# Shaping a nanobody against a HicA toxin

Let's begin with a glutamine on a helix of our target, a HicA family addiction module toxin. Its amide can form hydrogen bonds, while the rest of its side chain offers a surface to lean on, and our starting nanobody uses both. Every structure here is a model, and every verdict on binding comes from a calculation on the interface, with no experiment behind it.

The target: MPKPIKLQIVIRVLQEKGFFFVSQKGSHAKFKKDGKPTRVVIVKMSKKEIPFGTFRSILFLSGLKEGDFIGKK

The starting nanobody: QVQLVESGGGLVQAGDSLRLSCAASGLLLDFVTMGWFRQAPGREREFVASIDDSGRTRYGTDSVKGRFAISRDNAKNTMYLQMNSLKPEDTAVYYCAAGFQGGGGAGYRYWGQGTQVTVSS

Co-folded model of the target and the binder:
């Protein structure tokens, strides 16, 4: 059963992989990475953990792989 | 798109205090490790202090540890270095840096342009 992933890890890895913080509207932070295509990821900042289903959406939008996040502290 | 900008440097007398600031854009500081480094002319860049994403701090040398304090204000997305009891040997360009590895070692990816601190006797 897949466990939720910590918000801290998600944001740290996004920034490490070249996503820069653009803005925050309410609890939702927007990150961008320039490229072909330019990728945009919205992350809800209100909980310390992100449910796995939401994390899968972040993977699809970011183009990153689960292995980029798994095993991080 | 990531930018770090130092401010607060200047010319002071031995024994004075200064507070350096590092304003960040394009990064959320509470999700990275931030550090201060300094470089005097003709010398290698020296680690001064760091603060990680959980707020843990490290200092480079014993003489810095007793006199300097690193902190951050996550709401302002700004890091600080409070420098007390300044000595002529503290004269250097001070750089802020951001990275994604813990501790005070290598792994800093983003660097500011630096702010000059000059301590006269």
């Amino acid at each position: 059963m897949p466990k939720p992933i910590k918000l801290q890890i998600v944001i740290r890895v996004l920034q490490e992989k070249g996503f820069f913080f653009v803005s925050q509207k309410g609890s939702h932070a927007k990150f961008k990475k320039d490229g072909k295509p330019t990728r945009v990821v919205i992350v809800k900042m209100s909980k310390k953990e992100i449910p796995f289903g939401t994390f899968r959406s972040i993977l699809f939008l970011s183009g990153l792989k689960e292995g980029d996040f798994i095993g991080k502290k | 798109q990531v930018q770090l900008v130092e401010s607060g440097g200047g010319l002071v007398q031995a024994g004075d205090s200064l507070r350096l600031s590092c304003a960040a854009s394009g990064l959320l500081l509470d999700f990275v490790t931030m550090g201060w480094f300094r470089q005097a002319p003709g010398r290698e860049r020296e680690f001064v202090a760091s603060i990680d994403d959980s707020g843990r701090t490290r200092y480079g040398t014993d003489s810095v540890k007793g006199r300097f304090a690193i902190s951050r204000d996550n709401a302002k997305n700004t890091m600080y270095l409070q420098m007390n009891s300044l000595k002529p040997e503290d004269t250097a360009v001070y750089y802020c840096a951001a990275g994604f590895q813990g501790g005070g070692g290598a792994g800093y990816r983003y660097w500011g342009q630096g702010t000059q601190v000059t301590v006269s006797s």

Numbering runs sequentially along each chain and follows no antibody scheme. Our glutamine is target Q15. Binder L27 in CDR1 and F100 in CDR3 rest against it, and the backbone of binder L28 hydrogen-bonds to it. The L28 side chain meets the target's strand residues F21 and F31, while binder G26 makes a backbone-to-backbone hydrogen bond with F21. The binder has its own F31, which lies against target L7, Q8, I11 and M45. From CDR2, binder D53 forms a salt bridge with target R12.

Each mutant is made from the best design so far, which we call the parent, and is compared with it.

## 1. L27M and L28V

We change two CDR1 neighbours, L27M and L28V, and computed binding goes down sharply. In the parent, these leucines span target Q15, F21 and F31. The mutant cannot be placed reliably on the target, so we have no new contacts to read. Valine may be too short for the two rings, but this pair alone cannot tell us which change is responsible.

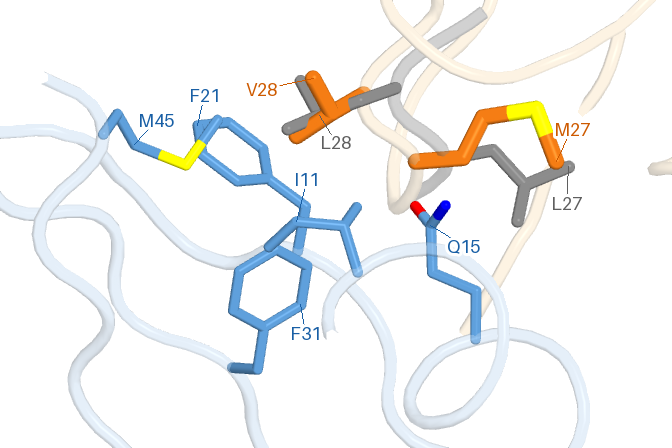
Binder changes L27M and L28V with target Q15, F21 and F31, showing old side chains in gray, new ones in orange and target residues in blue. These views use one predicted model apiece and draw its polar contacts as dashes; some don't hold up in repeat predictions, and the text doesn't count them.

## 2. L28I

L28I on its own is predicted to be strongly deleterious. Yet isoleucine keeps the backbone hydrogen bond to target Q15 and still meets target F21 and F31. Elsewhere, binder D53 even gains a hydrogen bond to target Q8, and binder F100 settles against target R12. The contacts do not explain the loss. Isoleucine branches closer to the backbone than leucine, which may strain the loop or spoil the fit.

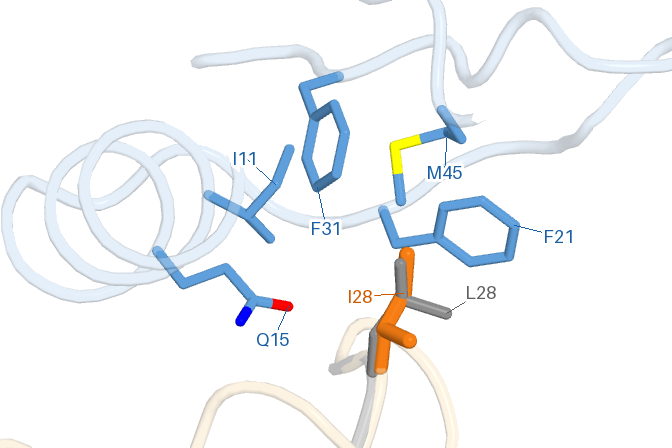
Binder L28I with target I11, Q15, F21, F31 and M45.

## 3. L28F

With L28F, predicted affinity falls steeply. You might expect a ring to suit target F21 and F31, where the leucine sits, but the model finds no trustworthy arrangement for this complex. Perhaps a broad, rigid side chain is a poor shape for that space.

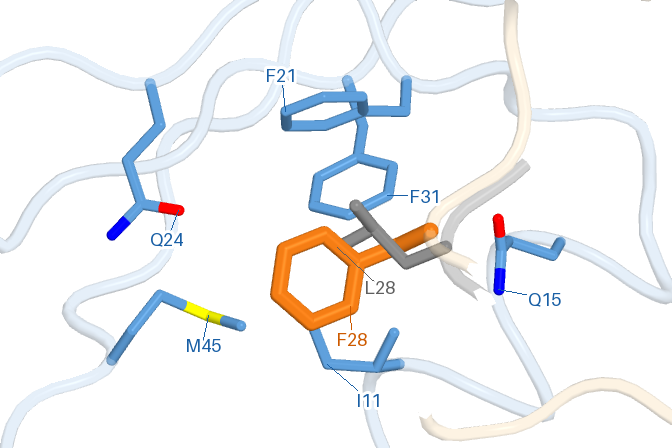
Binder L28F with target Q15, F21, Q24, F31 and M45.

## 4. Y110W

Over in CDR3, Y110W is predicted to be neutral. The tyrosine only grazes target Q15, and the larger tryptophan does the same. Binder F100 picks up contact with target R12, without a clear benefit. Position 110 seems too peripheral for extra aromatic surface to matter, and the tyrosine stays.

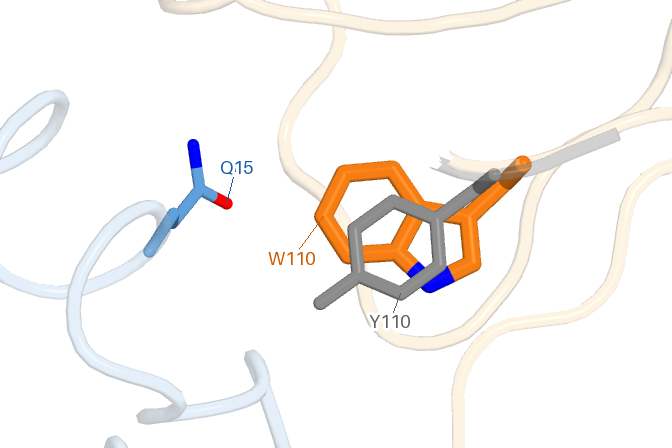
Binder Y110W beside target Q15.

## 5. F31I

The binder's CDR1 change F31I is expected to hurt badly. The parent's ring lies across target L7, Q8, I11 and M45, a largely nonpolar patch, whereas the mutant's position on the target is uncertain. Isoleucine is hydrophobic too, so the patch probably calls for the reach and flat face of a ring.

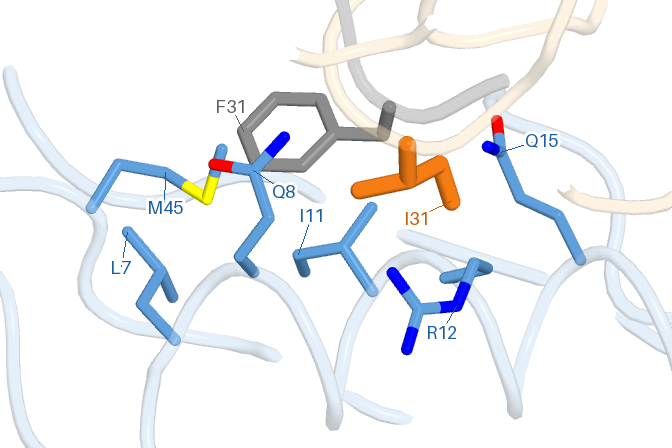
Binder F31I, laid onto the parent's pose, with target L7, Q8, I11 and M45.

## 6. L27V

L27V makes the nanobody less likely to bind, by the model. Leucine rests firmly on target Q15, while valine only brushes Q15 and F21. The binder's framework residue Q1 also loses its contact with target F20. A shorter side chain that branches next to the backbone may shift how this edge of the nanobody sits.

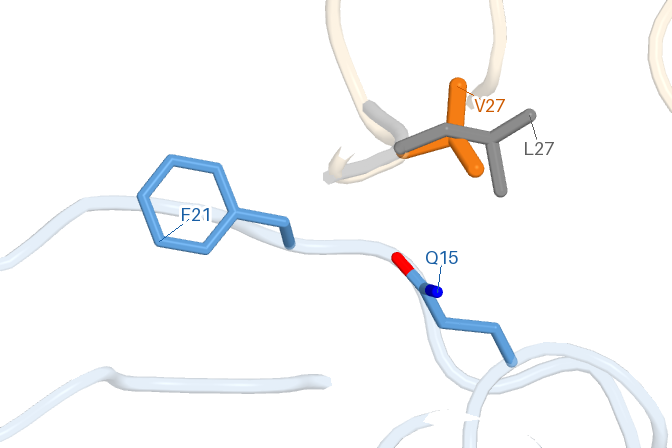
Binder L27V with target Q15 and F21.

## 7. L28I and F100Y

Pair L28I with the CDR3 change F100Y, and computed binding drops a long way. In the parent, L28 meets the target's strand phenylalanines and F100 lies on target Q15 and E16. The mutant gives no dependable structure for comparison. Since L28I alone already carries a large predicted cost, we learn little about the added hydroxyl at position 100.

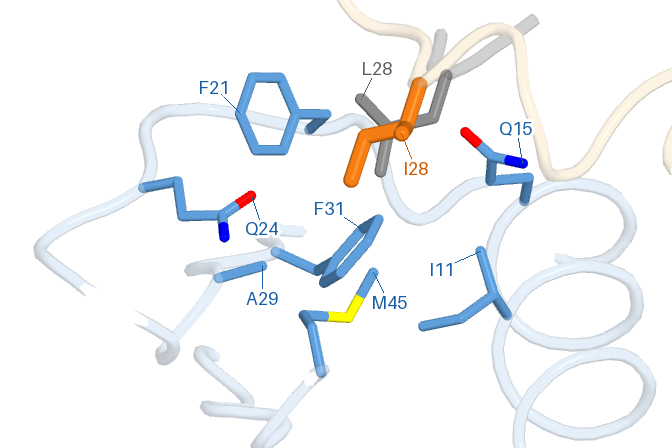
Binder L28I with target Q15, F21, A29 and F31.

## 8. L27M

L27M by itself leaves predicted affinity about where it is. Methionine makes only light contact with target Q15 and F21, much as valine does, so contacts alone do not separate those two. Its long, flexible, nonpolar chain may be a better stand-in for leucine within the loop. This also points to L28V as the likely problem in mutant 1. We keep L27.

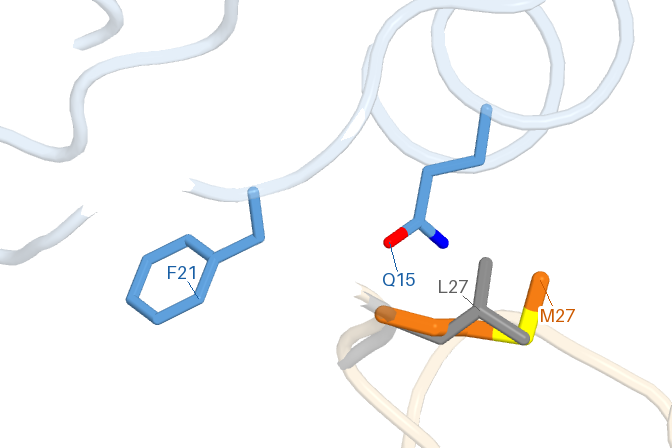
Binder L27M with target Q15 and F21.

## 9. R109S

R109S, in CDR3, is expected neither to help nor to hurt. Arginine donates a hydrogen bond to the backbone of target E16, and serine makes no lasting contact. That bond apparently adds little, perhaps because water can replace it. The starting design remains the parent.

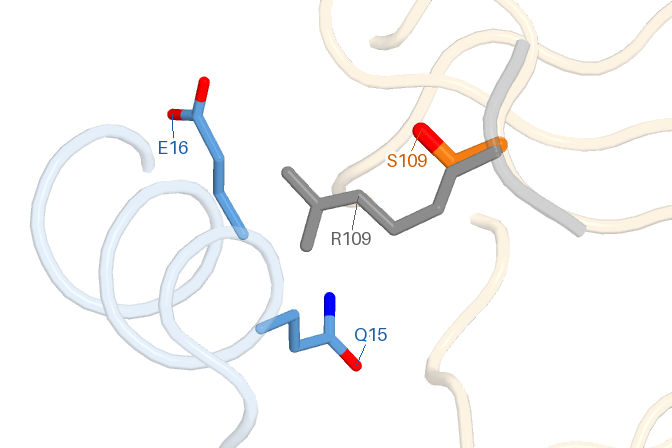
Binder R109S with target Q15 and E16.

## 10. G102K

G102K, also in CDR3, is predicted to be beneficial. Glycine has no persistent partner on the target, while lysine hydrogen-bonds to the backbone of K73, the target's last residue. It also brings a positive charge near target R12, which should be unfavorable. The new bond may outweigh that repulsion, or replacing a glycine may steady this glycine-rich loop. We carry K102 forward in a new parent.

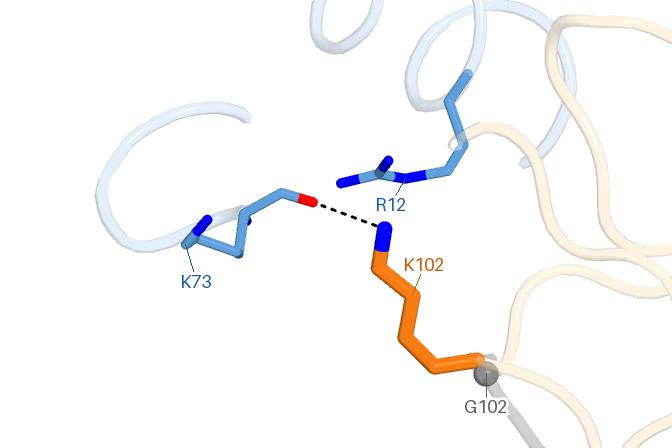
Binder G102K with target R12 and K73.

## 11. D52N

With D52N in CDR2, computed binding goes down. Neither residue holds a contact with the target, so the interface offers no direct explanation. The aspartate might help shape the loop that presents binder D53 to target R12, or its charge might suit this basic target. We keep D52.

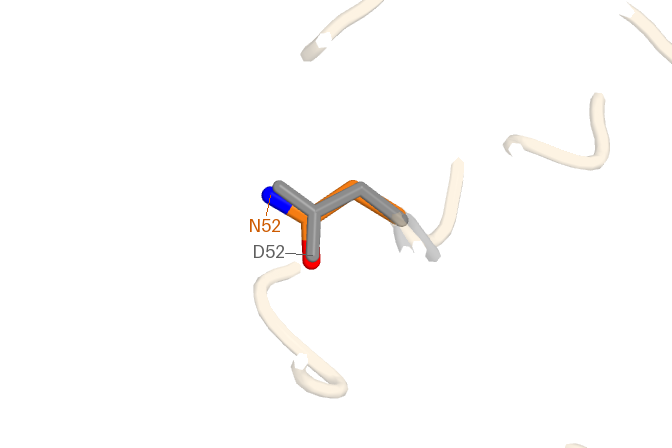
Binder D52N, with no target residue near enough to draw.

## 12. L27Q

Back in CDR1, L27Q leaves the nanobody far less likely to bind, by the model. The parent's leucine leans on target Q15, but with glutamine no convincing complex emerges. Glutamine is roughly the size of the tolerated methionine, so polarity is the likelier trouble. Taken with valine, this suggests that position 27 needs a nonpolar side chain that does not branch beside the backbone.

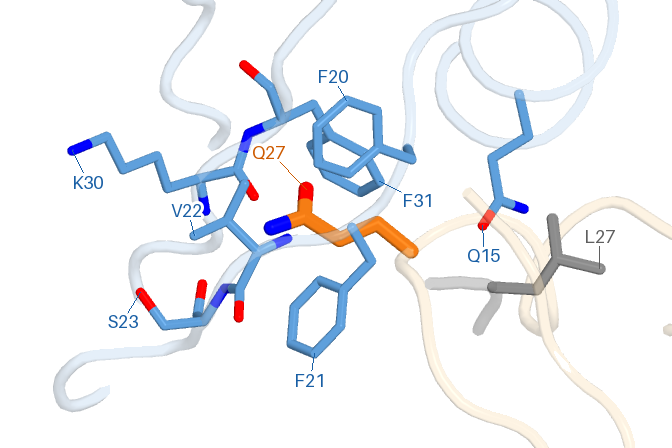
Binder L27Q, laid onto the parent's pose, with target Q15, F20 and F21.

## 13. F31Y and A106V

We combine binder changes F31Y in CDR1 and A106V in CDR3, and predicted affinity rises. Tyrosine keeps a ring against target Q8, I11 and M45, though it no longer engages L7. Position 106 has no stable target contact before or after. Elsewhere, binder D53 stops pressing against target Q8, and binder K102 is no longer close to the like charge of target R12.

Relief of that repulsion could contribute, as could the new hydroxyl or a firmer CDR3. Neither change is tested alone, so the credit belongs to the pair, and both pass into the new parent.

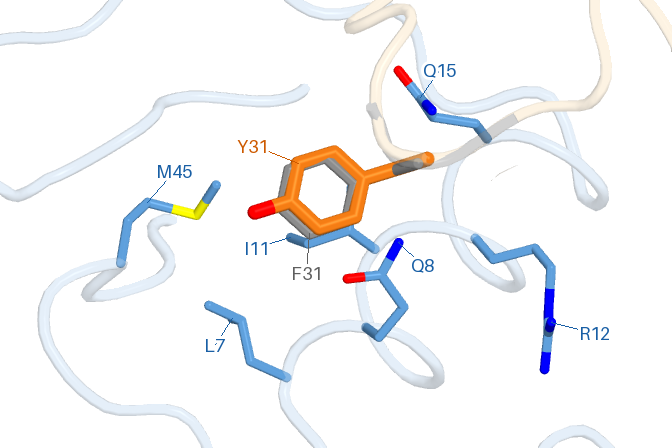
Binder F31Y with target L7, Q8, I11 and M45.

## 14. G107E

G107E in CDR3 leaves computed binding essentially unchanged. Like the glycine, the glutamate finds no regular partner on the target. Binder K102 does gain a salt bridge to target E16, but exposed charge pairs often yield little once the cost of shedding water is paid, and that may apply here. G107 stays.

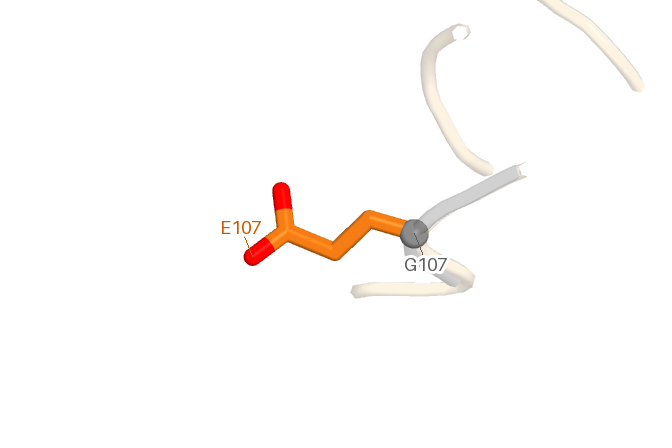
Binder G107E, with no target residue within drawing distance.

## 15. M34A

M34A, at the end of CDR1, is expected to help. The contacts are silent on why, since neither methionine nor alanine engages the target consistently. In nanobodies this position usually points inward beneath CDR1, so a smaller side chain might let the loop settle more favorably. This mutant becomes the parent.

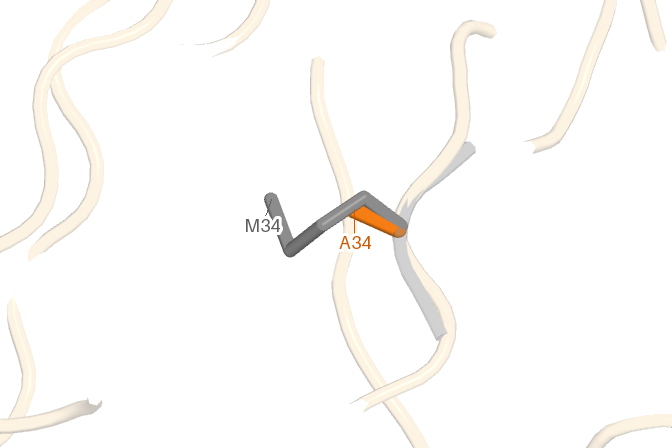
Binder M34A, with no target residue close enough to show.

## 16. Y31K

Binder Y31K sends predicted affinity far down. Lysine still lies along target Q8 and I11, but loses the tyrosine's contact with M45. Binder D53 regains its packing against target Q8, which does not make up the difference. A slender, charged chain probably covers this nonpolar patch poorly. Together with the isoleucine result, that argues for a ring, and we keep Y31.

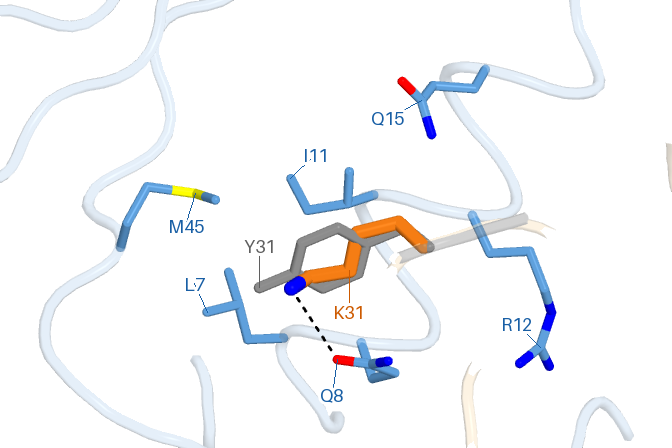
Binder Y31K with target Q8, I11, R12 and M45.

## 17. L28F

L28F, now on the current parent, is predicted to be highly deleterious. This time we can inspect the contacts. Phenylalanine keeps the backbone hydrogen bond to target Q15, meets target F21 and F31, and extends to M45, while binder F100 loses contact with target R12. The larger ring may push the nanobody out of its preferred seating. As with isoleucine, touching the same partners seems to be no guarantee of fitting them, and L28 stays.

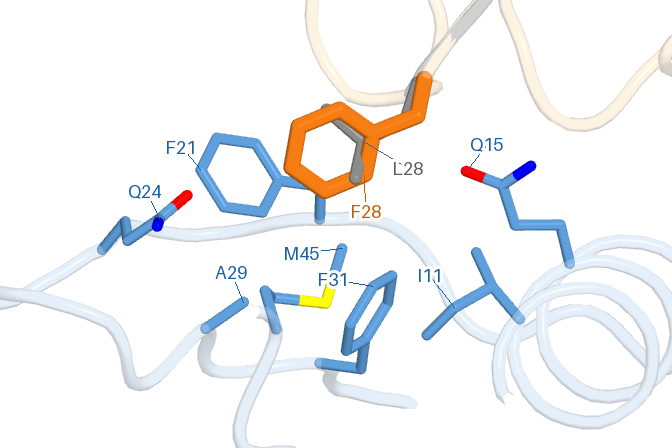
Binder L28F with target Q15, F21, F31 and M45.

## What this target wants

The best design overall is mutant 15, which carries F31Y, M34A, G102K and A106V. Its computed binding is far better than that of the starting nanobody, and its interface is modelled with confidence.

Its sequence: QVQLVESGGGLVQAGDSLRLSCAASGLLLDYVTAGWFRQAPGREREFVASIDDSGRTRYGTDSVKGRFAISRDNAKNTMYLQMNSLKPEDTAVYYCAAGFQKGGGVGYRYWGQGTQVTVSS

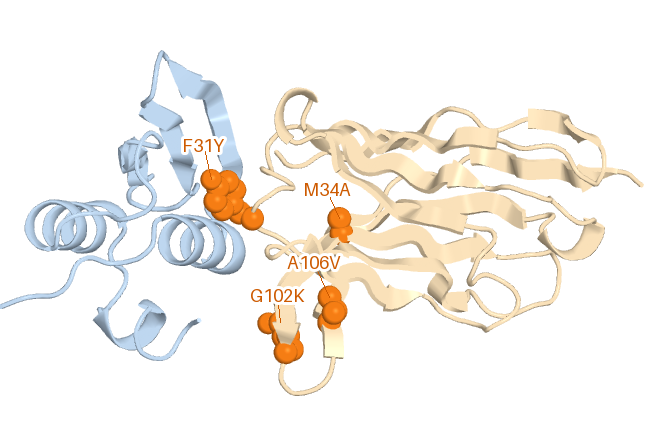
The whole final complex, with the target in pale blue, the binder in pale orange and the side chains that differ from the start as orange spheres.

So what should you take away? The predictions favor a CDR1 closely fitted to the target's helix and neighbouring strands. They favor leucine at binder position 28, with its side chain on target F21 and F31 and its backbone bonded to Q15. At binder position 31 they favor an aromatic ring over target Q8, I11 and M45, and at 27, leucine or methionine beside Q15.

Around that core, binder G26 pairs with the backbone of target F21, binder D53 bonds to target Q8 and R12, and binder F100 covers target R12, Q15 and E16. None of these binder residues is changed in isolation, so their individual worth is unknown. Positions 107, 109 and 110 tolerate the changes tried. The predictions also favor lysine at 102 and alanine at 34, although neither is among the final design's steady contacts, which hints that loop shape matters too.

What the predictions steer you away from is isoleucine, phenylalanine and probably valine at binder position 28, isoleucine or lysine in place of the ring at 31, a short branched or polar side chain at 27, and asparagine in place of D52.